Design review of a minibinder against an ASCH domain-containing protein

The starting design was a 65-residue minibinder with a long helix followed by strands, and modeling could not place it reliably on its target, an ASCH domain-containing protein from the Terrabacteria group. All structures here were computed rather than measured, so every effect on binding is a prediction.

Target sequence: MKVLTIKEPWASLIINGYKEYEFRSFKTNYRGKILIHAGLTLEKNNAIKFNNYNLDYGKGEIIGEAYITDCILVDDEFENKLYNIDPLVYGKSEHSRIYAWKLEHVIKYNKRISCKGKLGLWNFDIDN

Starting binder sequence: QDKEPTEEQKEEVRDKIYELAPVVMKLHDEAEEKGEPVTIFYIEVKGIIYRVSIDREGTISAEKV

Here is the predicted structure of the unmutated complex.
Amino acid sequence: MKVLTIKEPWASLIINGYKEYEFRSFKTNYRGKILIHAGLTLEKNNAIKFNNYNLDYGKGEIIGEAYITDCILVDDEFENKLYNIDPLVYGKSEHSRIYAWKLEHVIKYNKRISCKGKLGLWNFDIDN
Amino acid sequence: QDKEPTEEQKEEVRDKIYELAPVVMKLHDEAEEKGEPVTIFYIEVKGIIYRVSIDREGTISAEKV
């Protein structure tokens, strides 16, 4: 099972339907289901923007699932489009060329799975 | 064993890769253009050198050098 580790508040914004694009510095050719893993770090400066969203932040745990359906090179037009949609979620980026991994069909889990995170898109194996 | 990053170190490496986004993007795109199955490069974070590899699906491994 493919997993993506994401810092809070961004992981919780994804599983609650507020954020459709996860930004990475590299592209992926993977299309399909992933699990959303909330990393150990909460970005406090960004999290304060969402205090009224009543987000239940994870810490080192799988909190939901989504599908990677596209991988888009971010140009100025695309970045401006996302900013105009939601400037709190898609605030100003200092990097001009990064990839947006499009996430659809999000499901928030009621029961979370504690596990260590890994870099990038990683495989979660429950069998030894 | 000592080469495996801790959970905190993994987050620091992730942050560094994002900080270096233009360079990482260029290296990864060039490796794909050449038909290479993996992109390999080195970064330094808080005095520790990591060997980083990224495959075509975006799976990353990093180990301390």
């Amino acid at each position: 099972m493919k997993v993506l580790t994401i810092k809070e508040p961004w992981a919780s914004l994804i599983i609650n339907g507020y954020k459709e694009y996860e930004f990475r510095s590299f592209k992926t050719n993977y299309r399909g289901k992933i699990l959303i893993h909330a990393g150990l770090t909460l970005e406090k400066n960004n999290a304060i923007k969402f205090n009224n969203y009543n987000l239940d932040y994870g810490k080192g745990e799988i909190i939901g699932e989504a599908y990677i359906t596209d991988c888009i090179l971010v140009d100025d037009e695309f970045e401006n489009k996302l900013y105009n949609i939601d400037p709190l979620v898609y605030g100003k980026s200092e990097h001009s060329r990064i990839y947006a991994w499009k996430l659809e069909h999000v499901i928030k889990y009621n029961k979370r799975i504690s596990c260590k995170g890994k870099l990038g898109l990683w495989n979660f194996d429950i069998d030894n | 064993q000592d080469k495996e990053p801790t959970e905190e170190q993994k987050e620091e490496v992730r942050d560094k890769i994002y900080e270096l986004a233009p360079v990482v993007m260029k290296l990864h795109d060039e490796a794909e253009e050449k038909g290479e199955p993996v992109t390999i490069f080195y970064i330094e974070v808080k005095g520790i050198i990591y060997r980083v590899s990224i495959d075509r699906e975006g799976t990353i491994s990093a180990e301390k050098v």

1. The mutation K10→Y, in the binder's helix, was predicted to make it bind more tightly. With lysine there, the binder had no well-defined position. With tyrosine it settled, and the new side chain lay against target K116, K118 and L119. An aromatic ring can cover both a leucine and the hydrocarbon stems of lysines, and the swap probably also relieved repulsion from this positively charged loop. The variant became the best design so far.

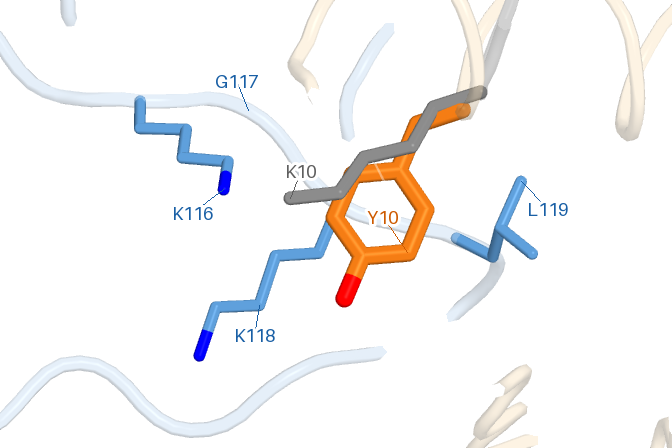
Binder K10→Y beside target K116, G117, K118 and L119, with the old side chain in gray, the new one in orange and the target's residues in blue. In every panel, a dashed line is a polar contact in that particular model; some don't hold up in repeat predictions, and the text doesn't count them.

2. Shortening an acidic side chain near the start of the helix, E7→D, lowered predicted affinity. Glutamate had rested against target L40, K116 and G117 and hydrogen-bonded to the G117 backbone. Aspartate stayed against K116 and formed a salt bridge with it, but no longer reached L40 or G117. The extra reach of glutamate was apparently worth more than the new ion pair, and E7 stayed.

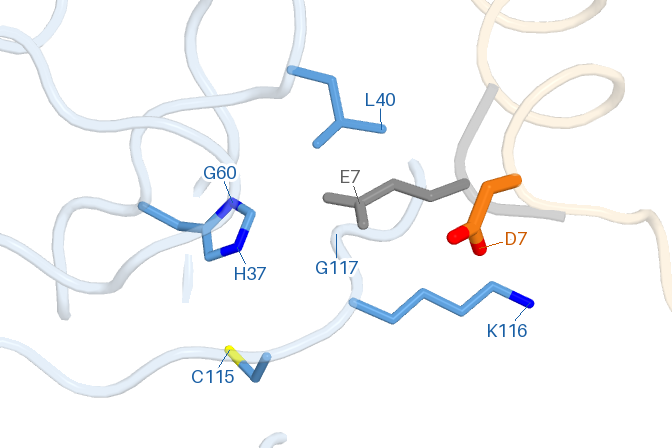
Binder E7→D with target L40, K116, G117 and neighboring residues.

3. With V13→D, the binder was predicted to bind far more weakly. The helix valine had made a hydrophobic contact with target L119, whereas the aspartate variant could not be placed reliably at all. A carboxylate is costly to strip of water beside a leucine, and aspartate is also a poor helix former. Either could have contributed, and the mutation was dropped.

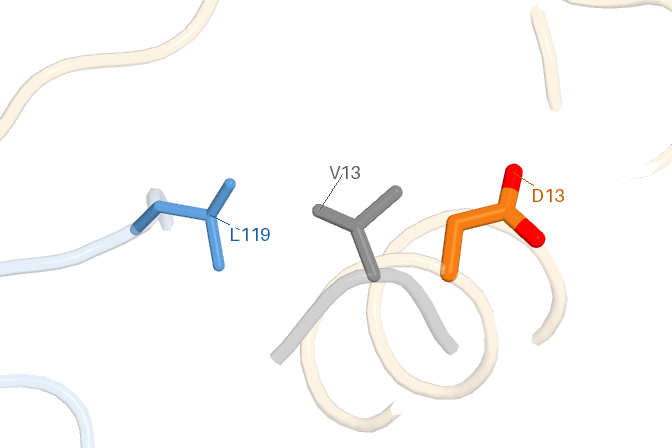
Binder V13→D with target L119.

4. The Y10→R variant underperformed the best design so far in silico. The tyrosine's contacts with target K116, K118 and L119 gave way to an uncertain binding position, as in the starting design. Arginine is large and has a flat end, but it restored a positive charge next to the target's lysines, which probably made it a poor substitute for the ring.

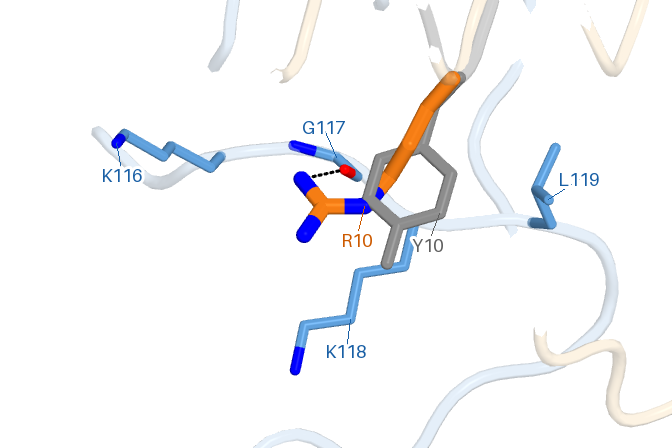
Binder Y10→R beside the target loop from K116 to L119.

5. A charge reversal late in the helix, D29→K, was expected to help. Aspartate had only grazed target K27 and Y99, and lysine kept just a faint contact with Y99. Far along the helix, binder E8 came to rest against target L40. These local contacts did not explain the gain, and an effect on the binder's own helix or its seating was only a possibility. K29 was carried forward alongside Y10.

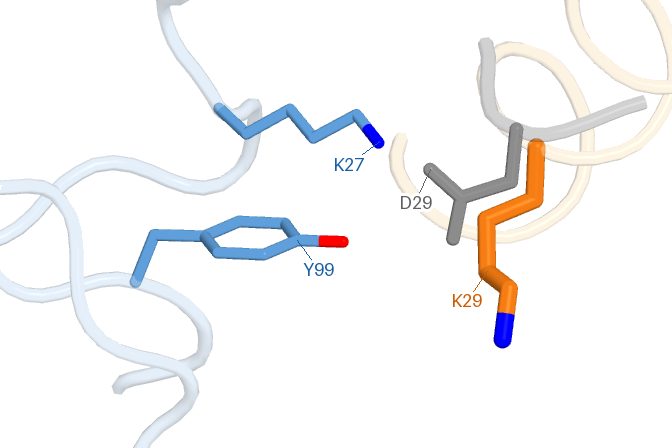
Binder D29→K with target K27 and Y99.

6. The mutation E57→Q, in a binder loop, left predicted affinity about the same. Glutamate's salt bridge with target K2 became a hydrogen bond from glutamine, while the backbone hydrogen bond to target T28 and the contact with Y30 persisted. Elsewhere, binder R14 no longer had its charge close to that of target K7. A neutral polar partner seemed to serve K2 about as well as a charged one, and the design kept E57.

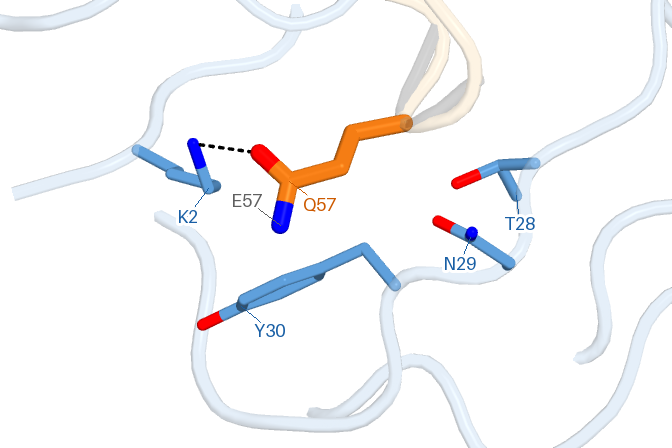
Binder E57→Q with target K2, T28, N29 and Y30.

7. In the binder's third strand, I60→M was predicted to boost binding. Methionine preserved isoleucine's contacts with target F26, L119 and G120, and its backbone now hydrogen-bonded to that of L121. Binder R14 moved away from the like-charged target K7 to touch T5 and hydrogen-bond to the K118 backbone. Binder H28 also met target F26, although binder E7 eased off G117. The flexible, unbranched side chain may have let the strand sit better against the target. This variant became the best design so far.

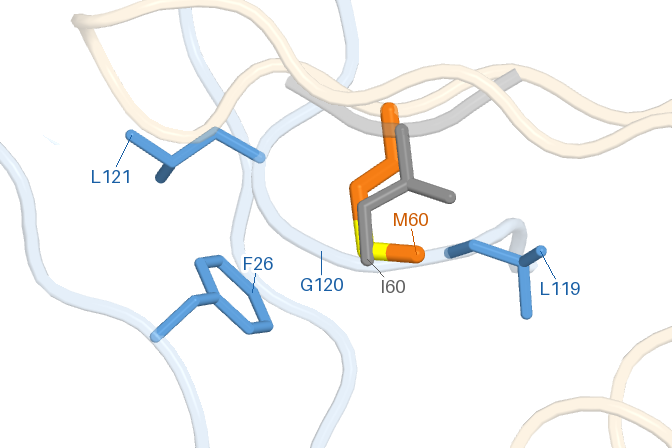
Binder I60→M with target F26, L119, G120 and L121.

8. Restoring the original aspartate, K29→D, was expected to hurt. By this stage the lysine had no persistent contact with the target. Aspartate again brushed target K27 and Y99, and binder E7 regained its contact with G117, so the interface offered no clear reason for the decline. Lysine had now been preferred in both backgrounds, perhaps because it supports a helix better than aspartate does, and it was retained.

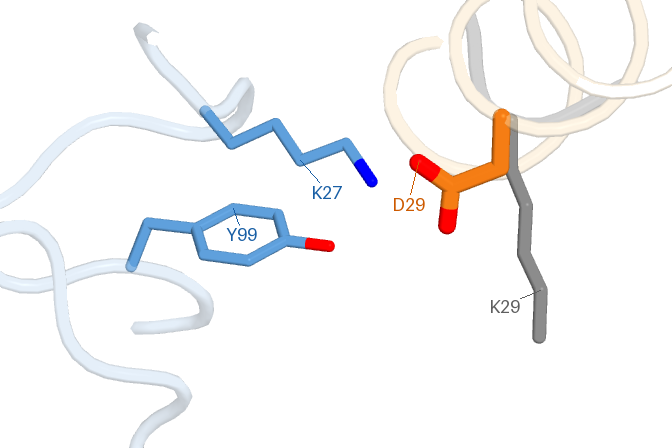
Binder K29→D with target K27 and Y99.

9. Predicted affinity was much lower after another reversion, Y10→K. Lysine hydrogen-bonded to the backbone of target G117 but gave up the ring's contacts with K116, K118 and L119. The losses spread: binder E4 lost its salt bridge to target K116, binder P5 its backbone hydrogen bond to the same residue, and binder E11 its contact with target L40. The tyrosine, which stayed, appeared to hold the binder's whole N-terminal end in place.

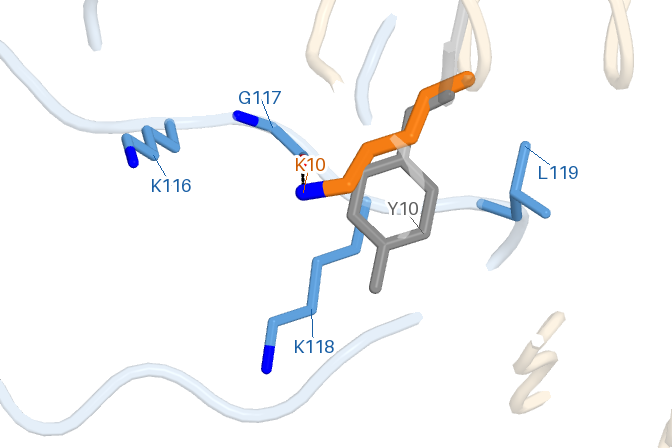
Binder Y10→K beside target K116, G117, K118 and L119.

10. Enlarging a small mid-helix residue, A21→F, was predicted to diminish binding sharply. Alanine had sat against target S25, whereas phenylalanine lay against S96 and I98. Binder E7 picked up target G117, but binder R14 lost touch with target T5 and binder H28 with target F26. Losses on both sides of the mutation suggested that the ring was too bulky and had shifted the helix. Alanine was kept.

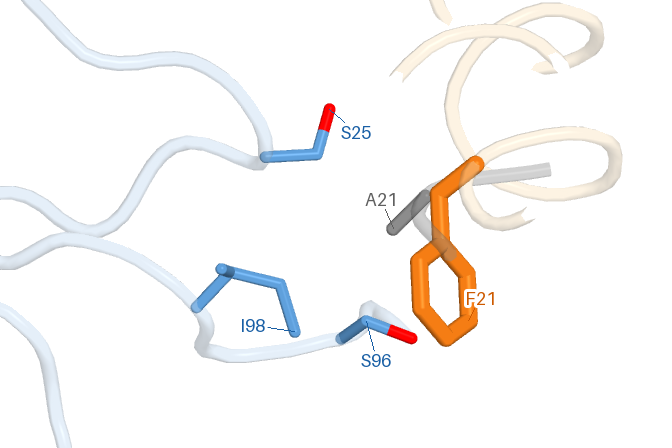
Binder A21→F with target S25, S96 and I98.

11. The helix variant R14→V was predicted to bind more weakly. Arginine had touched target T5 and hydrogen-bonded to the K118 backbone. Valine instead met target L119, as did binder I17, and binder E7 gained G117. Meanwhile, binder A21 left target S25, binder M60 left G120, and binder G58 lost its backbone hydrogen bond with L121. A short, β-branched side chain probably supplied too little surface and helix stability to repay these losses, and the mutation was dropped.

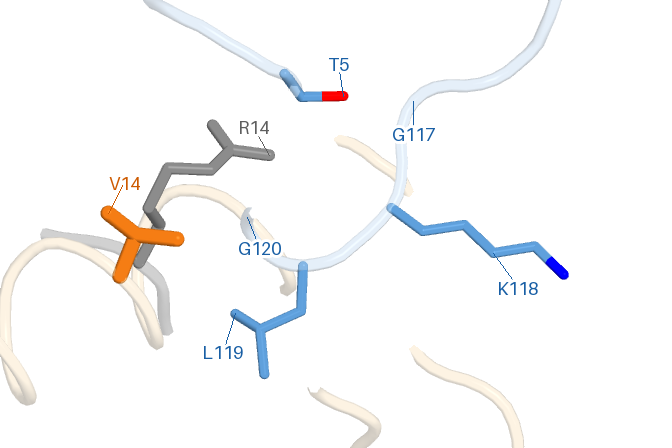
Binder R14→V with target T5 and the loop from G117 to G120.

12. Just before the helix, T6→Y underperformed by a wide margin in silico. Threonine had only skimmed target K116, and tyrosine found no lasting partner. Around it, binder P5 lost its backbone hydrogen bond to K116, E7 its hydrogen bond to G117, and Y10 its contact with K116. Binder R14 returned to the like-charged target K7, while binder E32 gained a contact with K27. Threonine often caps the start of a helix, so it may have been organizing the neighbors that gripped the target. It stayed in place.

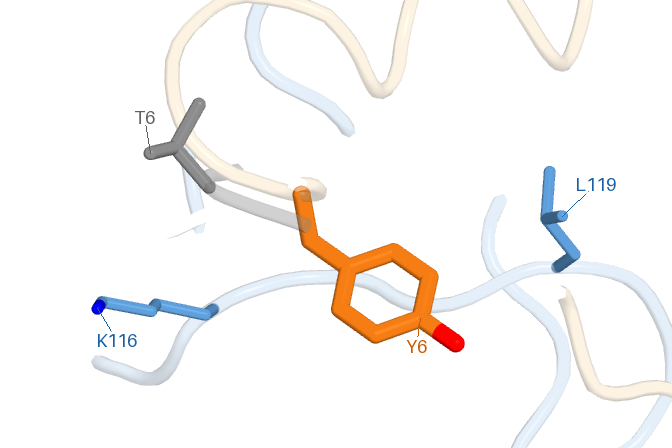
Binder T6→Y with target K116 and L119.

13. Trimming a side chain in the second strand, I54→V, made no clear difference to predicted binding. Both residues rested against target F26. Binder E7 gained a contact with target G117 and binder E19 with target H95, without evident benefit. Both side chains are hydrophobic and suit a strand, and the contact with F26 apparently did not need isoleucine's extra carbon. The best design so far kept I54.

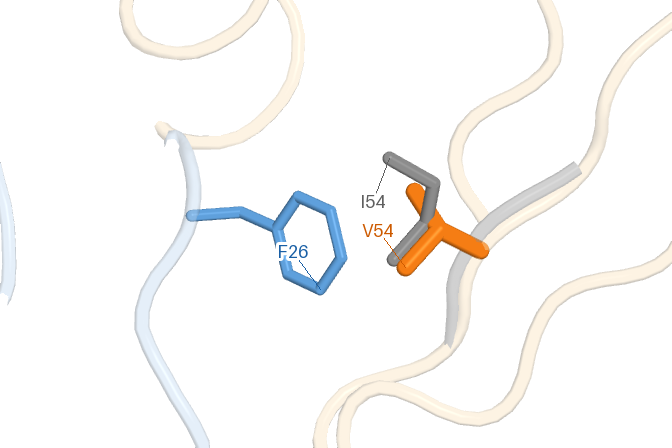
Binder I54→V with target F26.

14. The R14→M variant outperformed the best design so far in silico. Methionine traded arginine's contact with target T5 and hydrogen bond to K118 for a contact with L119. The same gains at binder E7 and I17 and losses at A21, G58 and M60 appeared as with valine, and binder E57 also settled against target K2. Since valine had fared worse than arginine, removing the charge was not a sufficient explanation. Methionine's longer, flexible chain probably fitted L119 better while favoring the helix. M14 was carried forward.

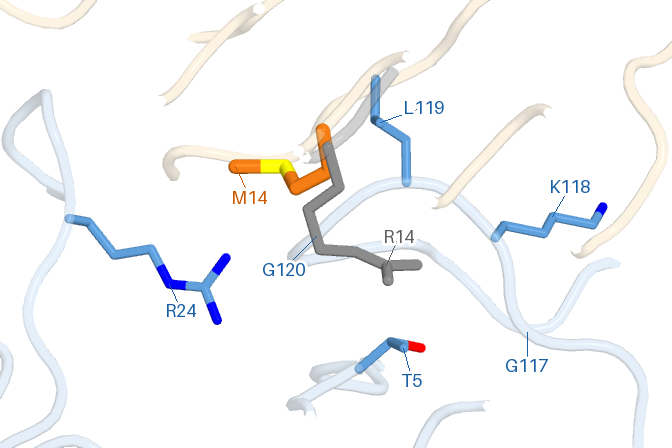
Binder R14→M with target T5, R24, K118, L119 and neighboring residues.

15. Replacing the aromatic ring with a small hydrophobic side chain, Y10→V, greatly lowered predicted affinity. Valine still touched target K118 and L119 but did not reach K116. Binder E7 lost its contact with target G117, E57 its close fit against K2, and T59 its contact with W122. Recovering the backbone bond from binder G58 to L121 and the contact from M60 to G120 did not compensate. Together with the lysine and arginine variants, this suggested that the site needed a side chain both large and uncharged, and Y10 remained.

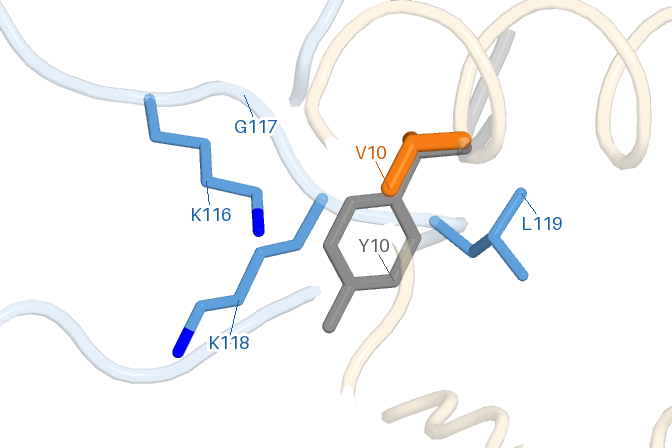
Binder Y10→V beside target K116, G117, K118 and L119.

16. The conservative mutation V13→I was predicted to leave binding essentially unchanged. Isoleucine touched target L119 as valine had, while binder I17, a helical turn away, lost its own contact with that leucine. The larger side chain may simply have taken over some of its neighbor's role. Unlike aspartate, either hydrophobic residue was tolerated here, and valine was retained.

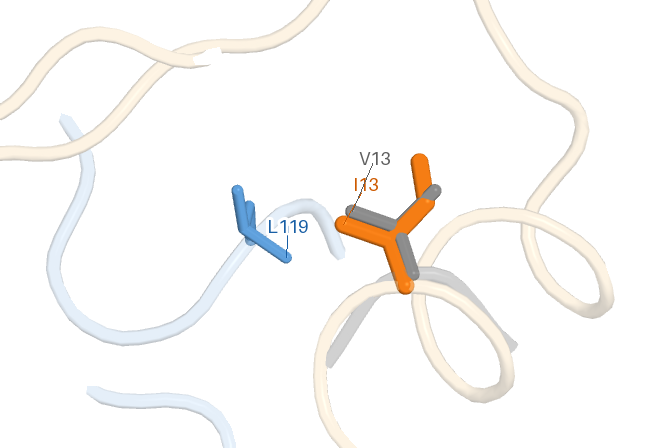
Binder V13→I with target L119.

17. Farther along the helix, M25→I was predicted to diminish binding. Isoleucine kept methionine's contact with target I98 and added one with S25. However, binder Y18 lost its hydrogen bond to target R24, binder H28 its contact with F26, and binder E8 its contact with L40. Branching close to the backbone may have nudged the helix out of position, and the mutation was not adopted.

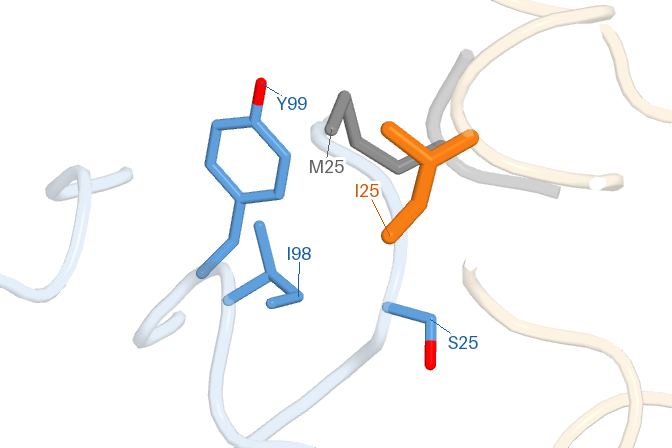
Binder M25→I with target S25, I98 and Y99.

The best design overall came from variant 14 and carried K10→Y, R14→M, D29→K and I60→M. It had a well-defined modeled interface and was predicted to bind far more tightly than the starting design.

Final binder sequence: QDKEPTEEQYEEVMDKIYELAPVVMKLHKEAEEKGEPVTIFYIEVKGIIYRVSIDREGTMSAEKV

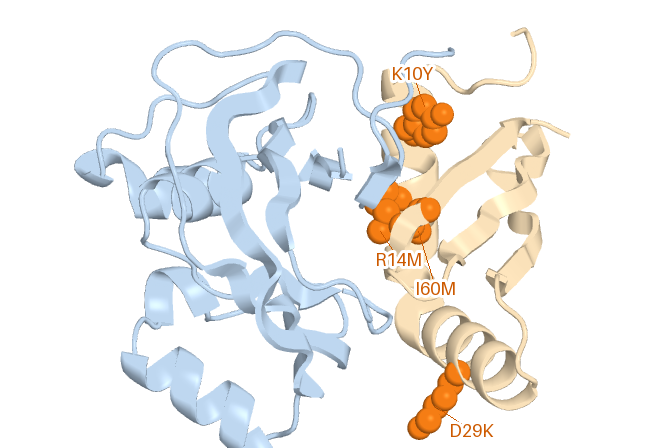
The whole final complex, with the target in pale blue, the binder in pale orange and the side chains that differ from the start as orange spheres.

The predictions favored, above all, a binder that covered the target loop from K116 to L119. That meant a large, uncharged ring at binder position 10 and hydrophobic side chains around target L119: valine or isoleucine at 13, methionine at 14 and 60, and the unvaried I17. M60 also joined the L121 backbone and shared target F26 with binder H28 and position 54, where isoleucine or valine served.

Polar contacts surrounded this patch in the final model. Binder E4 paired with target K116 and K118, D15 with K7, and E32 with K27, while binder E11 hydrogen-bonded to T41 and Y18 to R24, though none of these binder positions was varied. The predictions preferred glutamate's reach at position 7 and accepted glutamate or glutamine at 57, opposite target K2. They also favored threonine at 6, alanine at 21, methionine at 25 and lysine at 29, even though positions 6 and 29 had little direct contact with the target.

The changes to avoid, by these predictions, were a positive or small side chain at 10, aspartate at 7, 13 or 29, a bulky ring at 6 or 21, valine at 14 and isoleucine at 25. A new local contact was often not enough to raise predicted affinity when it came at the expense of others along the helix.